# A minibinder for an Imm8 family immunity protein

The target is an Imm8 family immunity protein from Streptosporangiaceae.

Target sequence: MRAEVKGFHSPDLAWGMEIPSGDCFGIVLQIFIGPIGGDGEESFDVLICTPDYLQKQVRESGIVDGRHHLIIDTFDHQKIEYYIQKRVASIESETWDRLAEKLGRIGLWEYEDYED

Starting binder: MTKEELKEKLKKEVKKSLENRPSKENKKPDTAVNVALIVLRRLIKELGSENVEIQRKINKQYIKAKKEAKKFKTVDELIDYMLDWFVKLVL

Structure prediction before any mutation:
């Protein structure tokens, strides 16, 4: 089983149309990923941030785990999307649950450690 | 088409998309917000109406619905909340 990106969304800006202001930013990107050629998708979230923003997080909280951060210099929708799509395309597994666990290396899966 | 007719059509699409999700553990209330977002964005793109202002309005409603998702007793109520807002936006 292989996956594909079905869409990108950000609650923090109009993804594809806006770029963040300034040199110090962090925005959430929701990556909607589902089975290749199939219906349905689930979210895998990343924080897209600059090194200065990451330093600010560390100063405020003391420790940042760093998981699911995509650290960039210059904001470029196409470069970010291409990088993510390449990473998603390189992953294969037998079942969706195993595939989603591997995709969890890229972004926070909405069902990671979820219990009913 | 009336607001009620559009809402019922979109609600059927959201429920179908929830059933087609790869995971079977779809009991998290805020999952319905993600599915509704995807359905609404697809519709706006198909209508050729996508722009920065509309996306910002959807983002505001998405954030609000995610924060309030636990306050709803059922997934249906949360879907209704999202769709009631949306049909007022486009009609």
């Amino acid at each position: 089983m292989r996956a594909e990106v079905k869409g990108f969304h950000s609650p923090d800006l109009a993804w594809g149309m806006e770029i963040p202001s300034g040199d110090c930013f962090g925005i959430v990107l929701q990556i909607f990923i589902g089975p290749i050629g199939g219906d349905g998708e689930e979210s895998f979230d990343v924080l897209i941030c600059t090194p200065d923003y990451l330093q600010k997080q560390v100063r405020e909280s003391g420790i940042v785990d760093g998981r699911h951060h995509l650290i960039i210099d210059t904001f470029d929708h196409q470069k970010i999307e291409y990088y993510i799509q390449k990473r998603v395309a390189s992953i294969e597994s037998e079942t969706w649950d195993r595939l989603a666990e591997k995709l969890g290396r890229i972004g926070l899966w909405e069902y990671e450690d979820y219990e009913d | 088409m009336t607001k009620e007719e559009l809402k019922e059509k979109l609600k059927k699409e959201v429920k179908k998309s929830l059933e087609n999700r790869p995971s079977k553990e779809n009991k998290k209330p805020d999952t319905a917000v993600n599915v509704a977002l995807i359905v609404l964005r697809r519709l706006i793109k198909e209508l050729g109406s996508e722009n920065v202002e509309i996306q910002r309005k959807i983002n505001k409603q998405y954030i609000k619905a995610k924060k309030e998702a636990k306050k709803f007793k059922t997934v249906d109520e949360l879907i209704d909340y999202m769709l009631d807002w949306f049909v007022k936006l486009v009609l």

All structures and changes in binding described here are a computational model's predictions, not measurements.

## The binder's loop and second helix

Step 1 changes E to R at position 25, in the binder's loop, and the design ranks about the same. The glutamate only grazes the target's Y111, Y114 and D116. Arginine forms a salt bridge with target D97, rests against Y111 and hydrogen-bonds to the Y114 backbone. However, binder S23 loses hydrogen bonds to target E42 and W96, which may cancel the gain. The mutation is not kept.

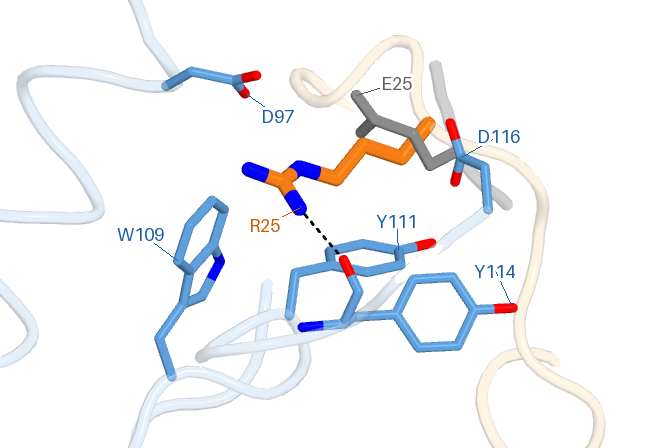
E to R at position 25 near target D97, Y111 and Y114, with the old side chain gray, the new one orange and target residues blue. Only one of the repeated predictions is pictured each time, with dashes for its possible hydrogen bonds; the text follows the consensus of the predictions, so the two can differ.

Step 2 combines E to V at position 25, N to M at 26, N to Y at 34 and I to F at 38. The result ranks far worse. The new loop residues hardly reach the target. On the second helix, tyrosine makes less contact with target F32 than asparagine does, while phenylalanine merely keeps isoleucine's partners, F32 and E41. Binder K27 also loses its salt bridge to target D116. No single mutation can be blamed.

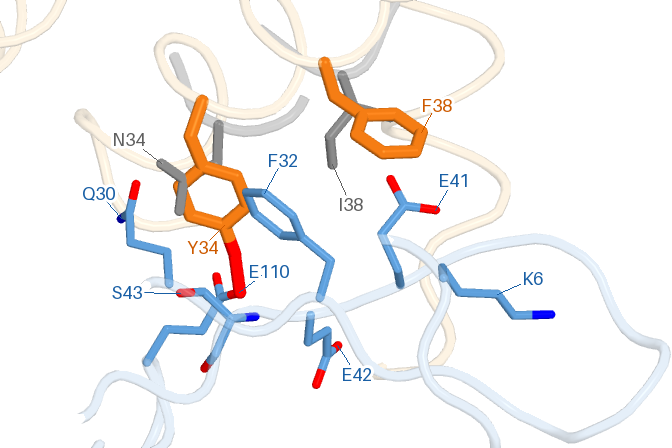
N to Y at position 34 and I to F at 38, near target F32 and E41.

Step 3, R to L at position 41 on the second helix, is computed to be favorable. Arginine only brushes the target's F8 and H9, whereas leucine settles against H9. A compact nonpolar side chain probably suits the histidine ring better than a long, charged one. This becomes the best design so far.

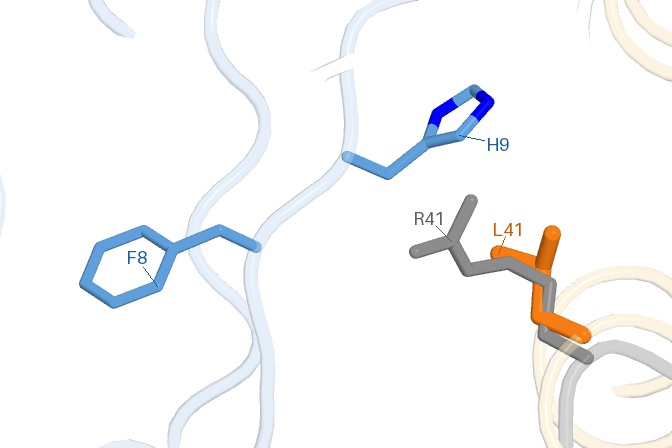
R to L at position 41, beside target F8 and H9.

Step 4 pairs E to R at position 25 with T to E at 31, and it ranks better. Threonine hydrogen-bonds to target Y111. The longer glutamate lies against both Y111 and Y114 and hydrogen-bonds to each, as suits a carboxylate among tyrosines. Binder R25 also meets Y111, and binder K28 gains contact with target E115 and D116. Since R25 alone made little difference earlier, E31 is the likelier contributor, though it is never tried alone. Both mutations are carried forward.

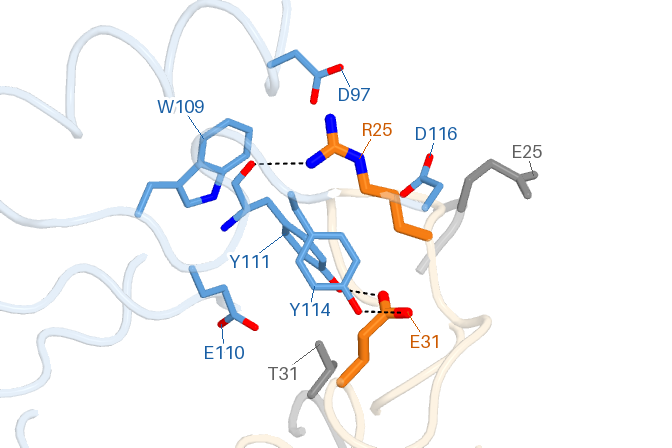
T to E at position 31 and E to R at 25, near target Y111 and Y114.

## The helices and the target's N-terminal region

Step 5 makes V to L at position 52 and Y to F at 62, both on the third helix. By the model, this design is less likely to bind than the best design so far. Valine touches the target's A14, M17 and E18, but leucine retains only E18. Phenylalanine keeps tyrosine's contacts with target H9, P11 and Q30, yet lacks the hydroxyl that bonds to Q30. Either loss could matter.

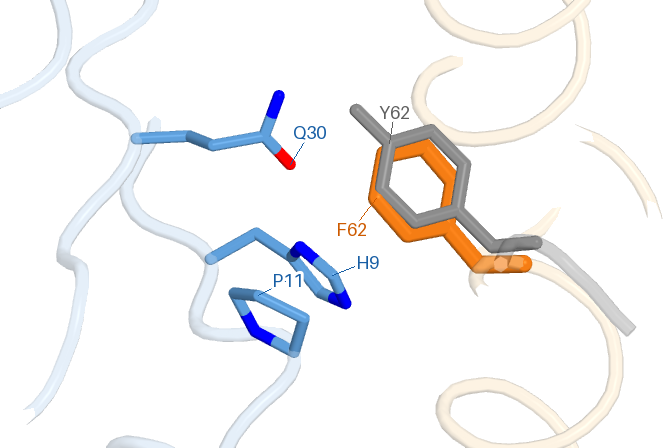
Y to F at position 62, with target H9, P11 and Q30.

In step 6, R to Y at position 42 is computed to be unfavorable. The second helix gives up its salt bridge to target E41. Tyrosine instead leans on H9, F32 and E41 and hydrogen-bonds to the target's K6 backbone, while binder K28 loses its hold on the target's C-terminal tail. The added contacts apparently cannot replace these polar interactions.

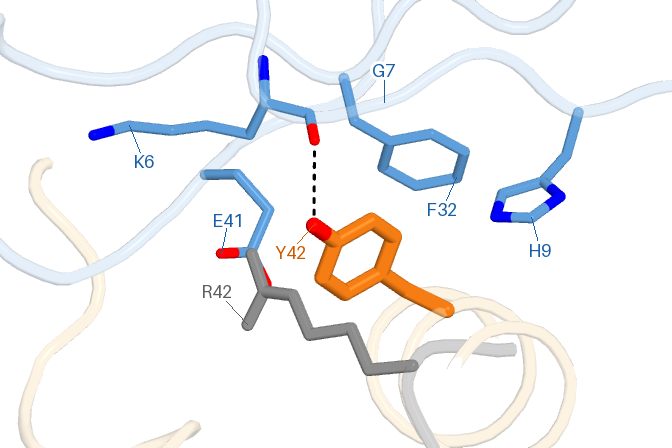
R to Y at position 42 near target K6, H9, F32 and E41, with the old binder laid onto the new pose.

Step 7 brings P to I at position 22, D to S at 30, V to R at 52 and R to Y at 56, and ranks far worse. The loop proline nestles among target P35, G40, E41, E42 and W96, but isoleucine misses both glutamates. Serine drops aspartate's hydrogen bond to target Y114, and tyrosine forfeits the salt bridge to E18. Arginine at 52 trades valine's close fit for a hydrogen bond to the target's M17 backbone. These losses cannot be weighed separately.

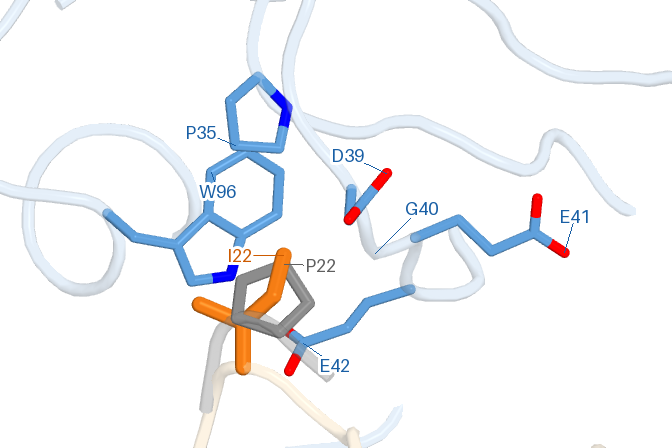
P to I at position 22, among target P35, G40, E41, E42 and W96.

Step 8 introduces L to H at position 37, L to F at 41, V to W at 52 and N to T at 59. The model finds binding far less likely. The rings at 37 and 41 still meet target H9, but tryptophan only skims A14. Asparagine at 59 hydrogen-bonds to target H9 and the backbone of S10 and L13, while the shorter threonine keeps only the contact with P11. Losing that amide network plausibly accounts for part of the decline.

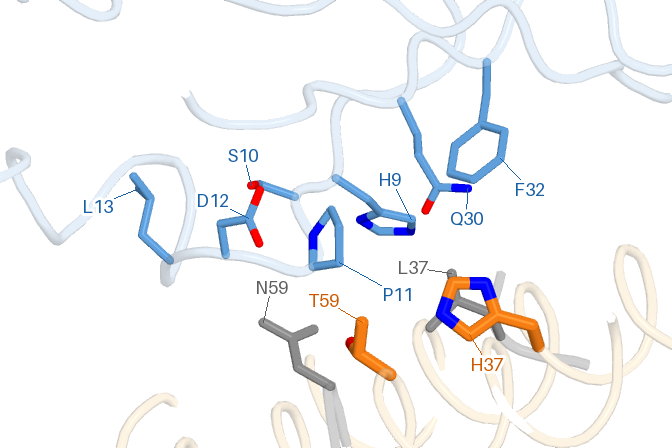
N to T at position 59 and L to H at 37, near target H9, S10, P11 and L13.

With E to K at position 4 and E to D at 50, step 9 leaves the ranking essentially unchanged. Position 4, on the first helix, has no lasting contact with the target in either form. In the loop before the third helix, aspartate touches target M17 just as glutamate does. Neither mutation is retained here.

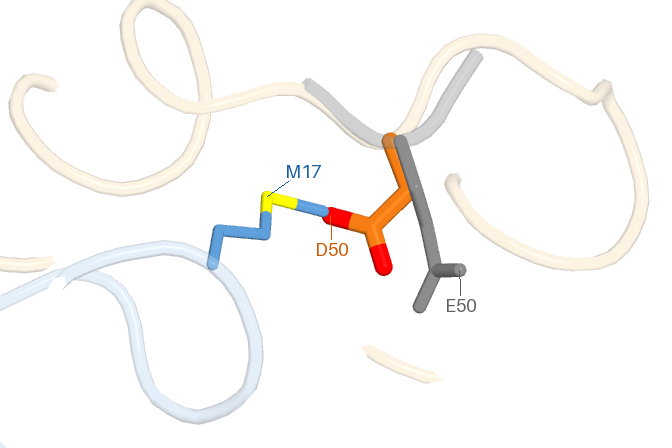
E to D at position 50, next to target M17.

Step 10, R to L at position 56 with Y to H at 62, ranks worse. Leucine finds target L13 but cannot replace the salt bridge to E18. The smaller histidine scarcely reaches target H9 and Q30, and binder N59 loses its hydrogen bond to H9. The third helix seems to benefit from polar groups with enough reach.

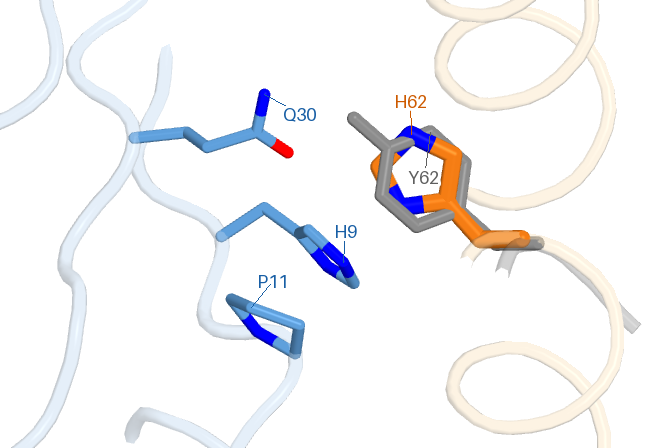
Y to H at position 62, facing target H9, P11 and Q30.

Step 11 changes N to T at position 20 and V to R at 52, and is computed to be unfavorable. At the end of the first helix, either residue only brushes target D39 and G40. Arginine touches target E18 without forming a salt bridge and loses A14 and M17. As with leucine and tryptophan, a larger residue seems to fit this spot less well than valine.

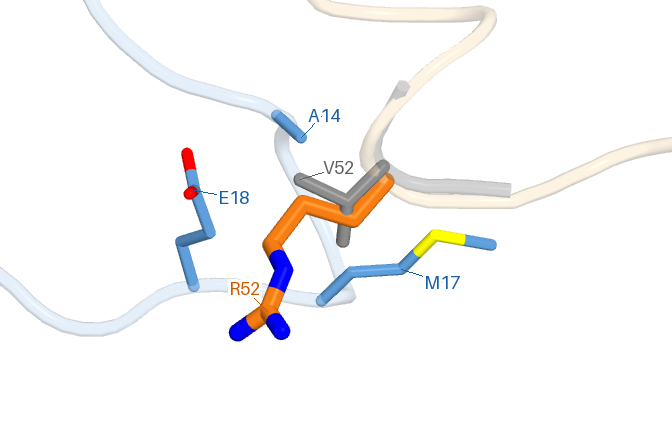
V to R at position 52, near target A14, M17 and E18.

## Around the edges of the interface

Step 12 combines R to Y at position 25, N to F at 34, V to F at 52 and Y to M at 62. It ranks far worse. The original residues touch the target's Y111, F32, M17 and Q30, respectively. The model cannot place the variant reliably, so there are no new contacts to explain the result.

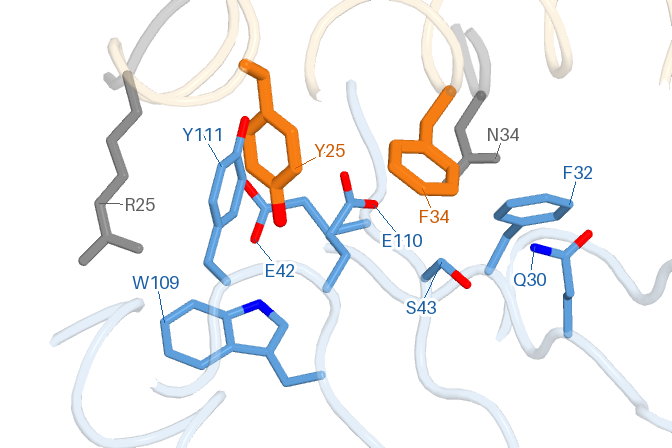
N to F at position 34 and R to Y at 25 near target F32 and Y111, with the variant laid onto the earlier design's pose.

R to L at position 42 and N to Y at 51 make the step 13 design less likely to bind, by the model. Tyrosine improves on asparagine's slight contact with target M17, but neighboring binder V52 loses target A14. Leucine drops both the salt bridge to E41 and any steady contact. Together with step 6, this points to a preference for positive charge at 42.

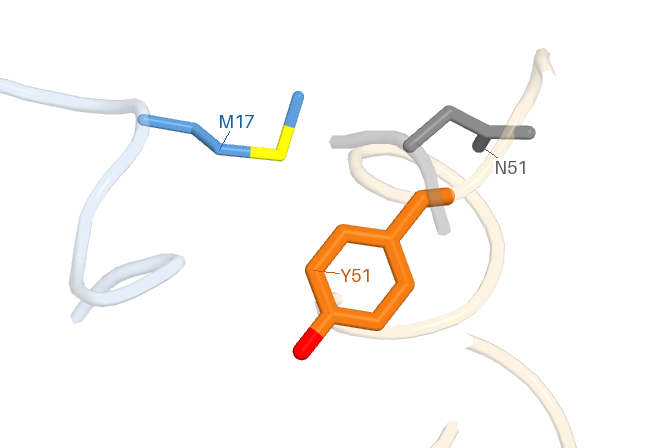
N to Y at position 51, beside target M17.

Step 14, S to G at position 17, ranks about level with the best design so far. Neither residue engages the target from this first-helix site, which probably explains the indifference. Serine stays.

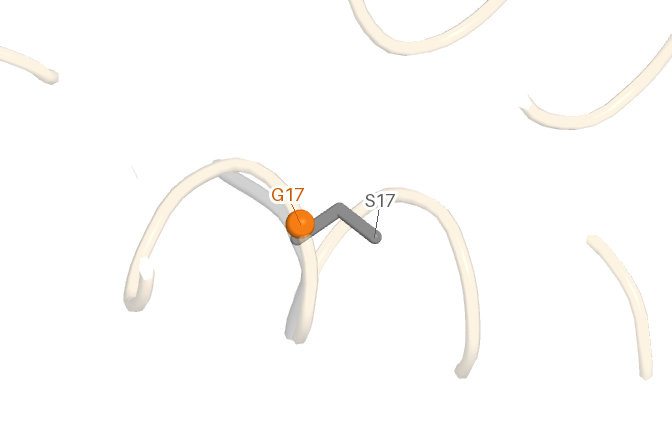
S to G at position 17, with no target residue close enough to be drawn.

## The loop and the target's tyrosine-rich tail

In step 15, K to N at position 28 ranks worse. Lysine stretches along target Y114 and D116 and hydrogen-bonds to the E115 backbone. Asparagine offers only a hydrogen bond to Y114, and binder E31 no longer lies against that ring. Length and positive charge both appear useful beside this acidic tail.

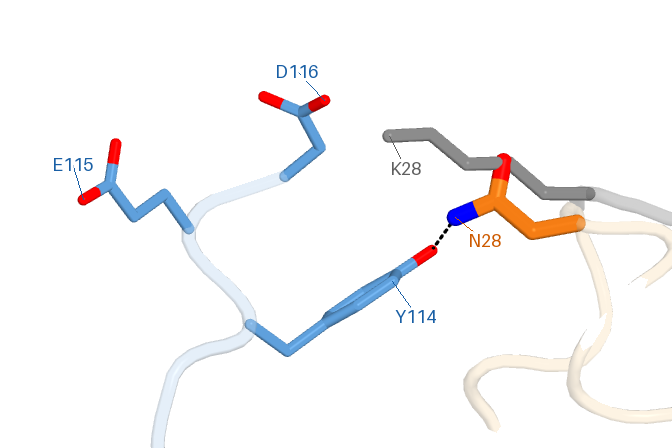
K to N at position 28, with target Y114, E115 and D116.

Step 16 makes R to Y at position 21, N to G at 34, I to E at 38 and N to D at 51, and is computed to be strongly unfavorable. It removes an arginine that bonds to target E110, Y111 and the E41 backbone, and swaps the isoleucine beside F32 and E41 for an acid. Charge repulsion is plausible, but no trustworthy complex is predicted, so the cause remains open.

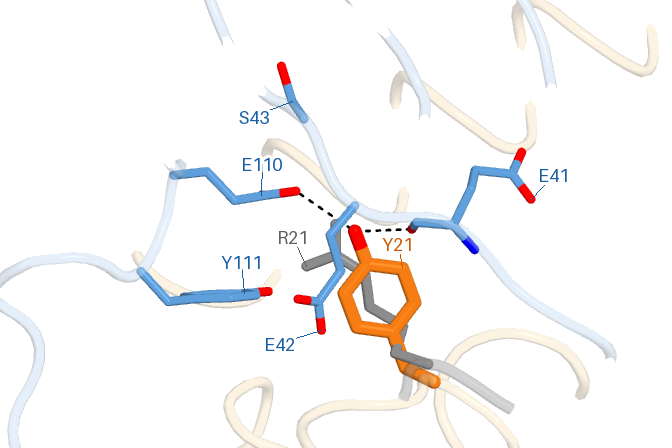
R to Y at position 21, near target E41, E110 and Y111.

Step 17 tries R to Y at position 25 alone, and the design ranks worse. Arginine touches only target Y111, whereas tyrosine also covers Y114 and D116. Binder K28, however, loses Y114, E115 and D116. The ring may be displacing a more useful neighbor.

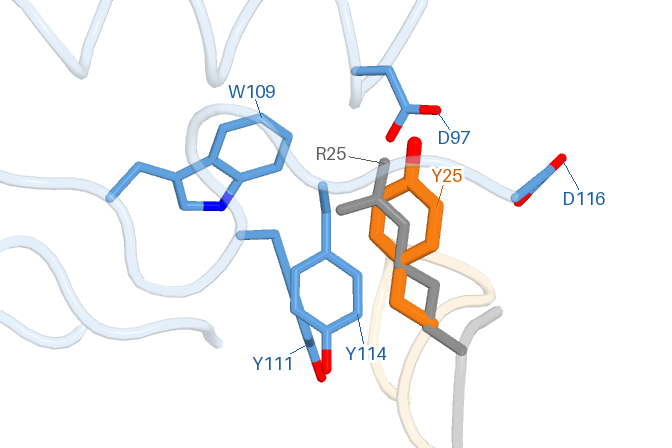
R to Y at position 25, near target Y111, Y114 and D116.

Step 18 combines R to N at position 25, K to P at 27, E to D at 50 and L to Q at 91. By the model, it is more likely to bind. Asparagine adds target Y114 to the Y111 contact, and proline lightly touches both where lysine had no steady partner. The backbone of binder N26 now hydrogen-bonds to target Y114 and D116, and that of binder K28 to Y114, although binder R21 loses its salt bridge to target E110. Position 50 still meets M17, and 91 stays out of contact. Proline may steady the loop in a suitable shape, but no mutation is isolated. All four are kept.

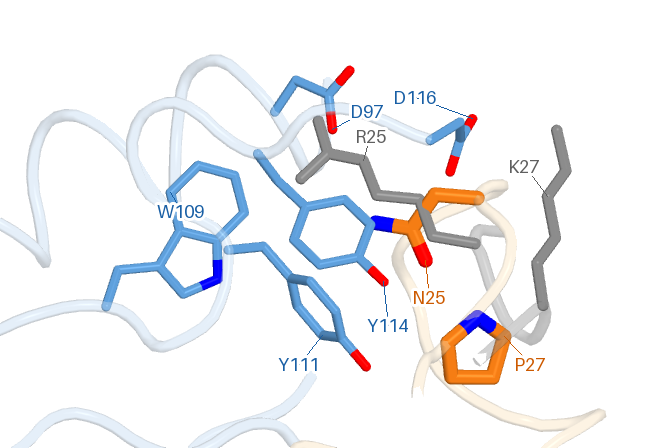
R to N at position 25 and K to P at 27, near target Y111, Y114 and D116.

## What the target wants

The step 18 design is the best overall. It ranks far better than the start, with a confidently predicted interface, and differs from it by N25, P27, E31, L41, D50 and Q91.

Final binder: MTKEELKEKLKKEVKKSLENRPSKNNPKPDEAVNVALIVLLRLIKELGSDNVEIQRKINKQYIKAKKEAKKFKTVDELIDYMLDWFVKLVQ

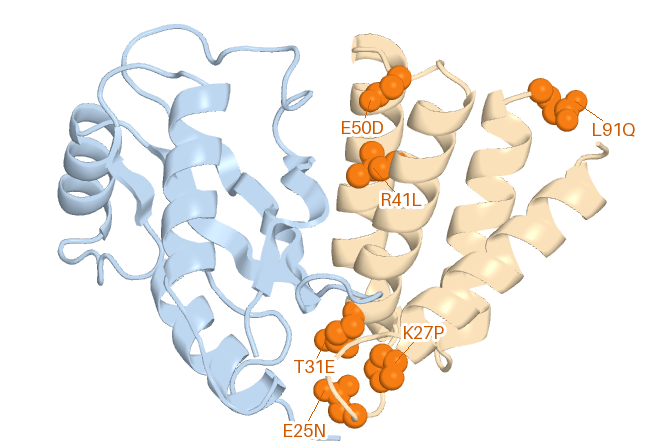
The final complex, with the target pale blue, the binder pale orange and side chains that differ from the start as orange spheres.

At the target's tail, the predictions favor a binder with a long, basic K28, a hydrogen-bond acceptor such as E31, and a loop whose backbone can bond to target Y114 and D116, as it does with N25 and P27. Binder P22 and S23 hold the patch around target E42 and W96 in the best model.

On the second helix, they favor aliphatic L37 and L41 against target H9, I38 against F32, and positively charged R42 opposite E41. On the third, they favor a small V52 against target A14 and M17, R56 opposite E18, the amide of N59 for H9 and the nearby backbone, and the hydroxyl of Y62 for Q30. Much of this support comes from combined mutations, so individual roles remain inferences.

The predictions discourage bulk at binder position 52, tyrosine at 25, a short side chain at 28, and trading the salt bridges at 42 and 56 for aromatic or nonpolar contact.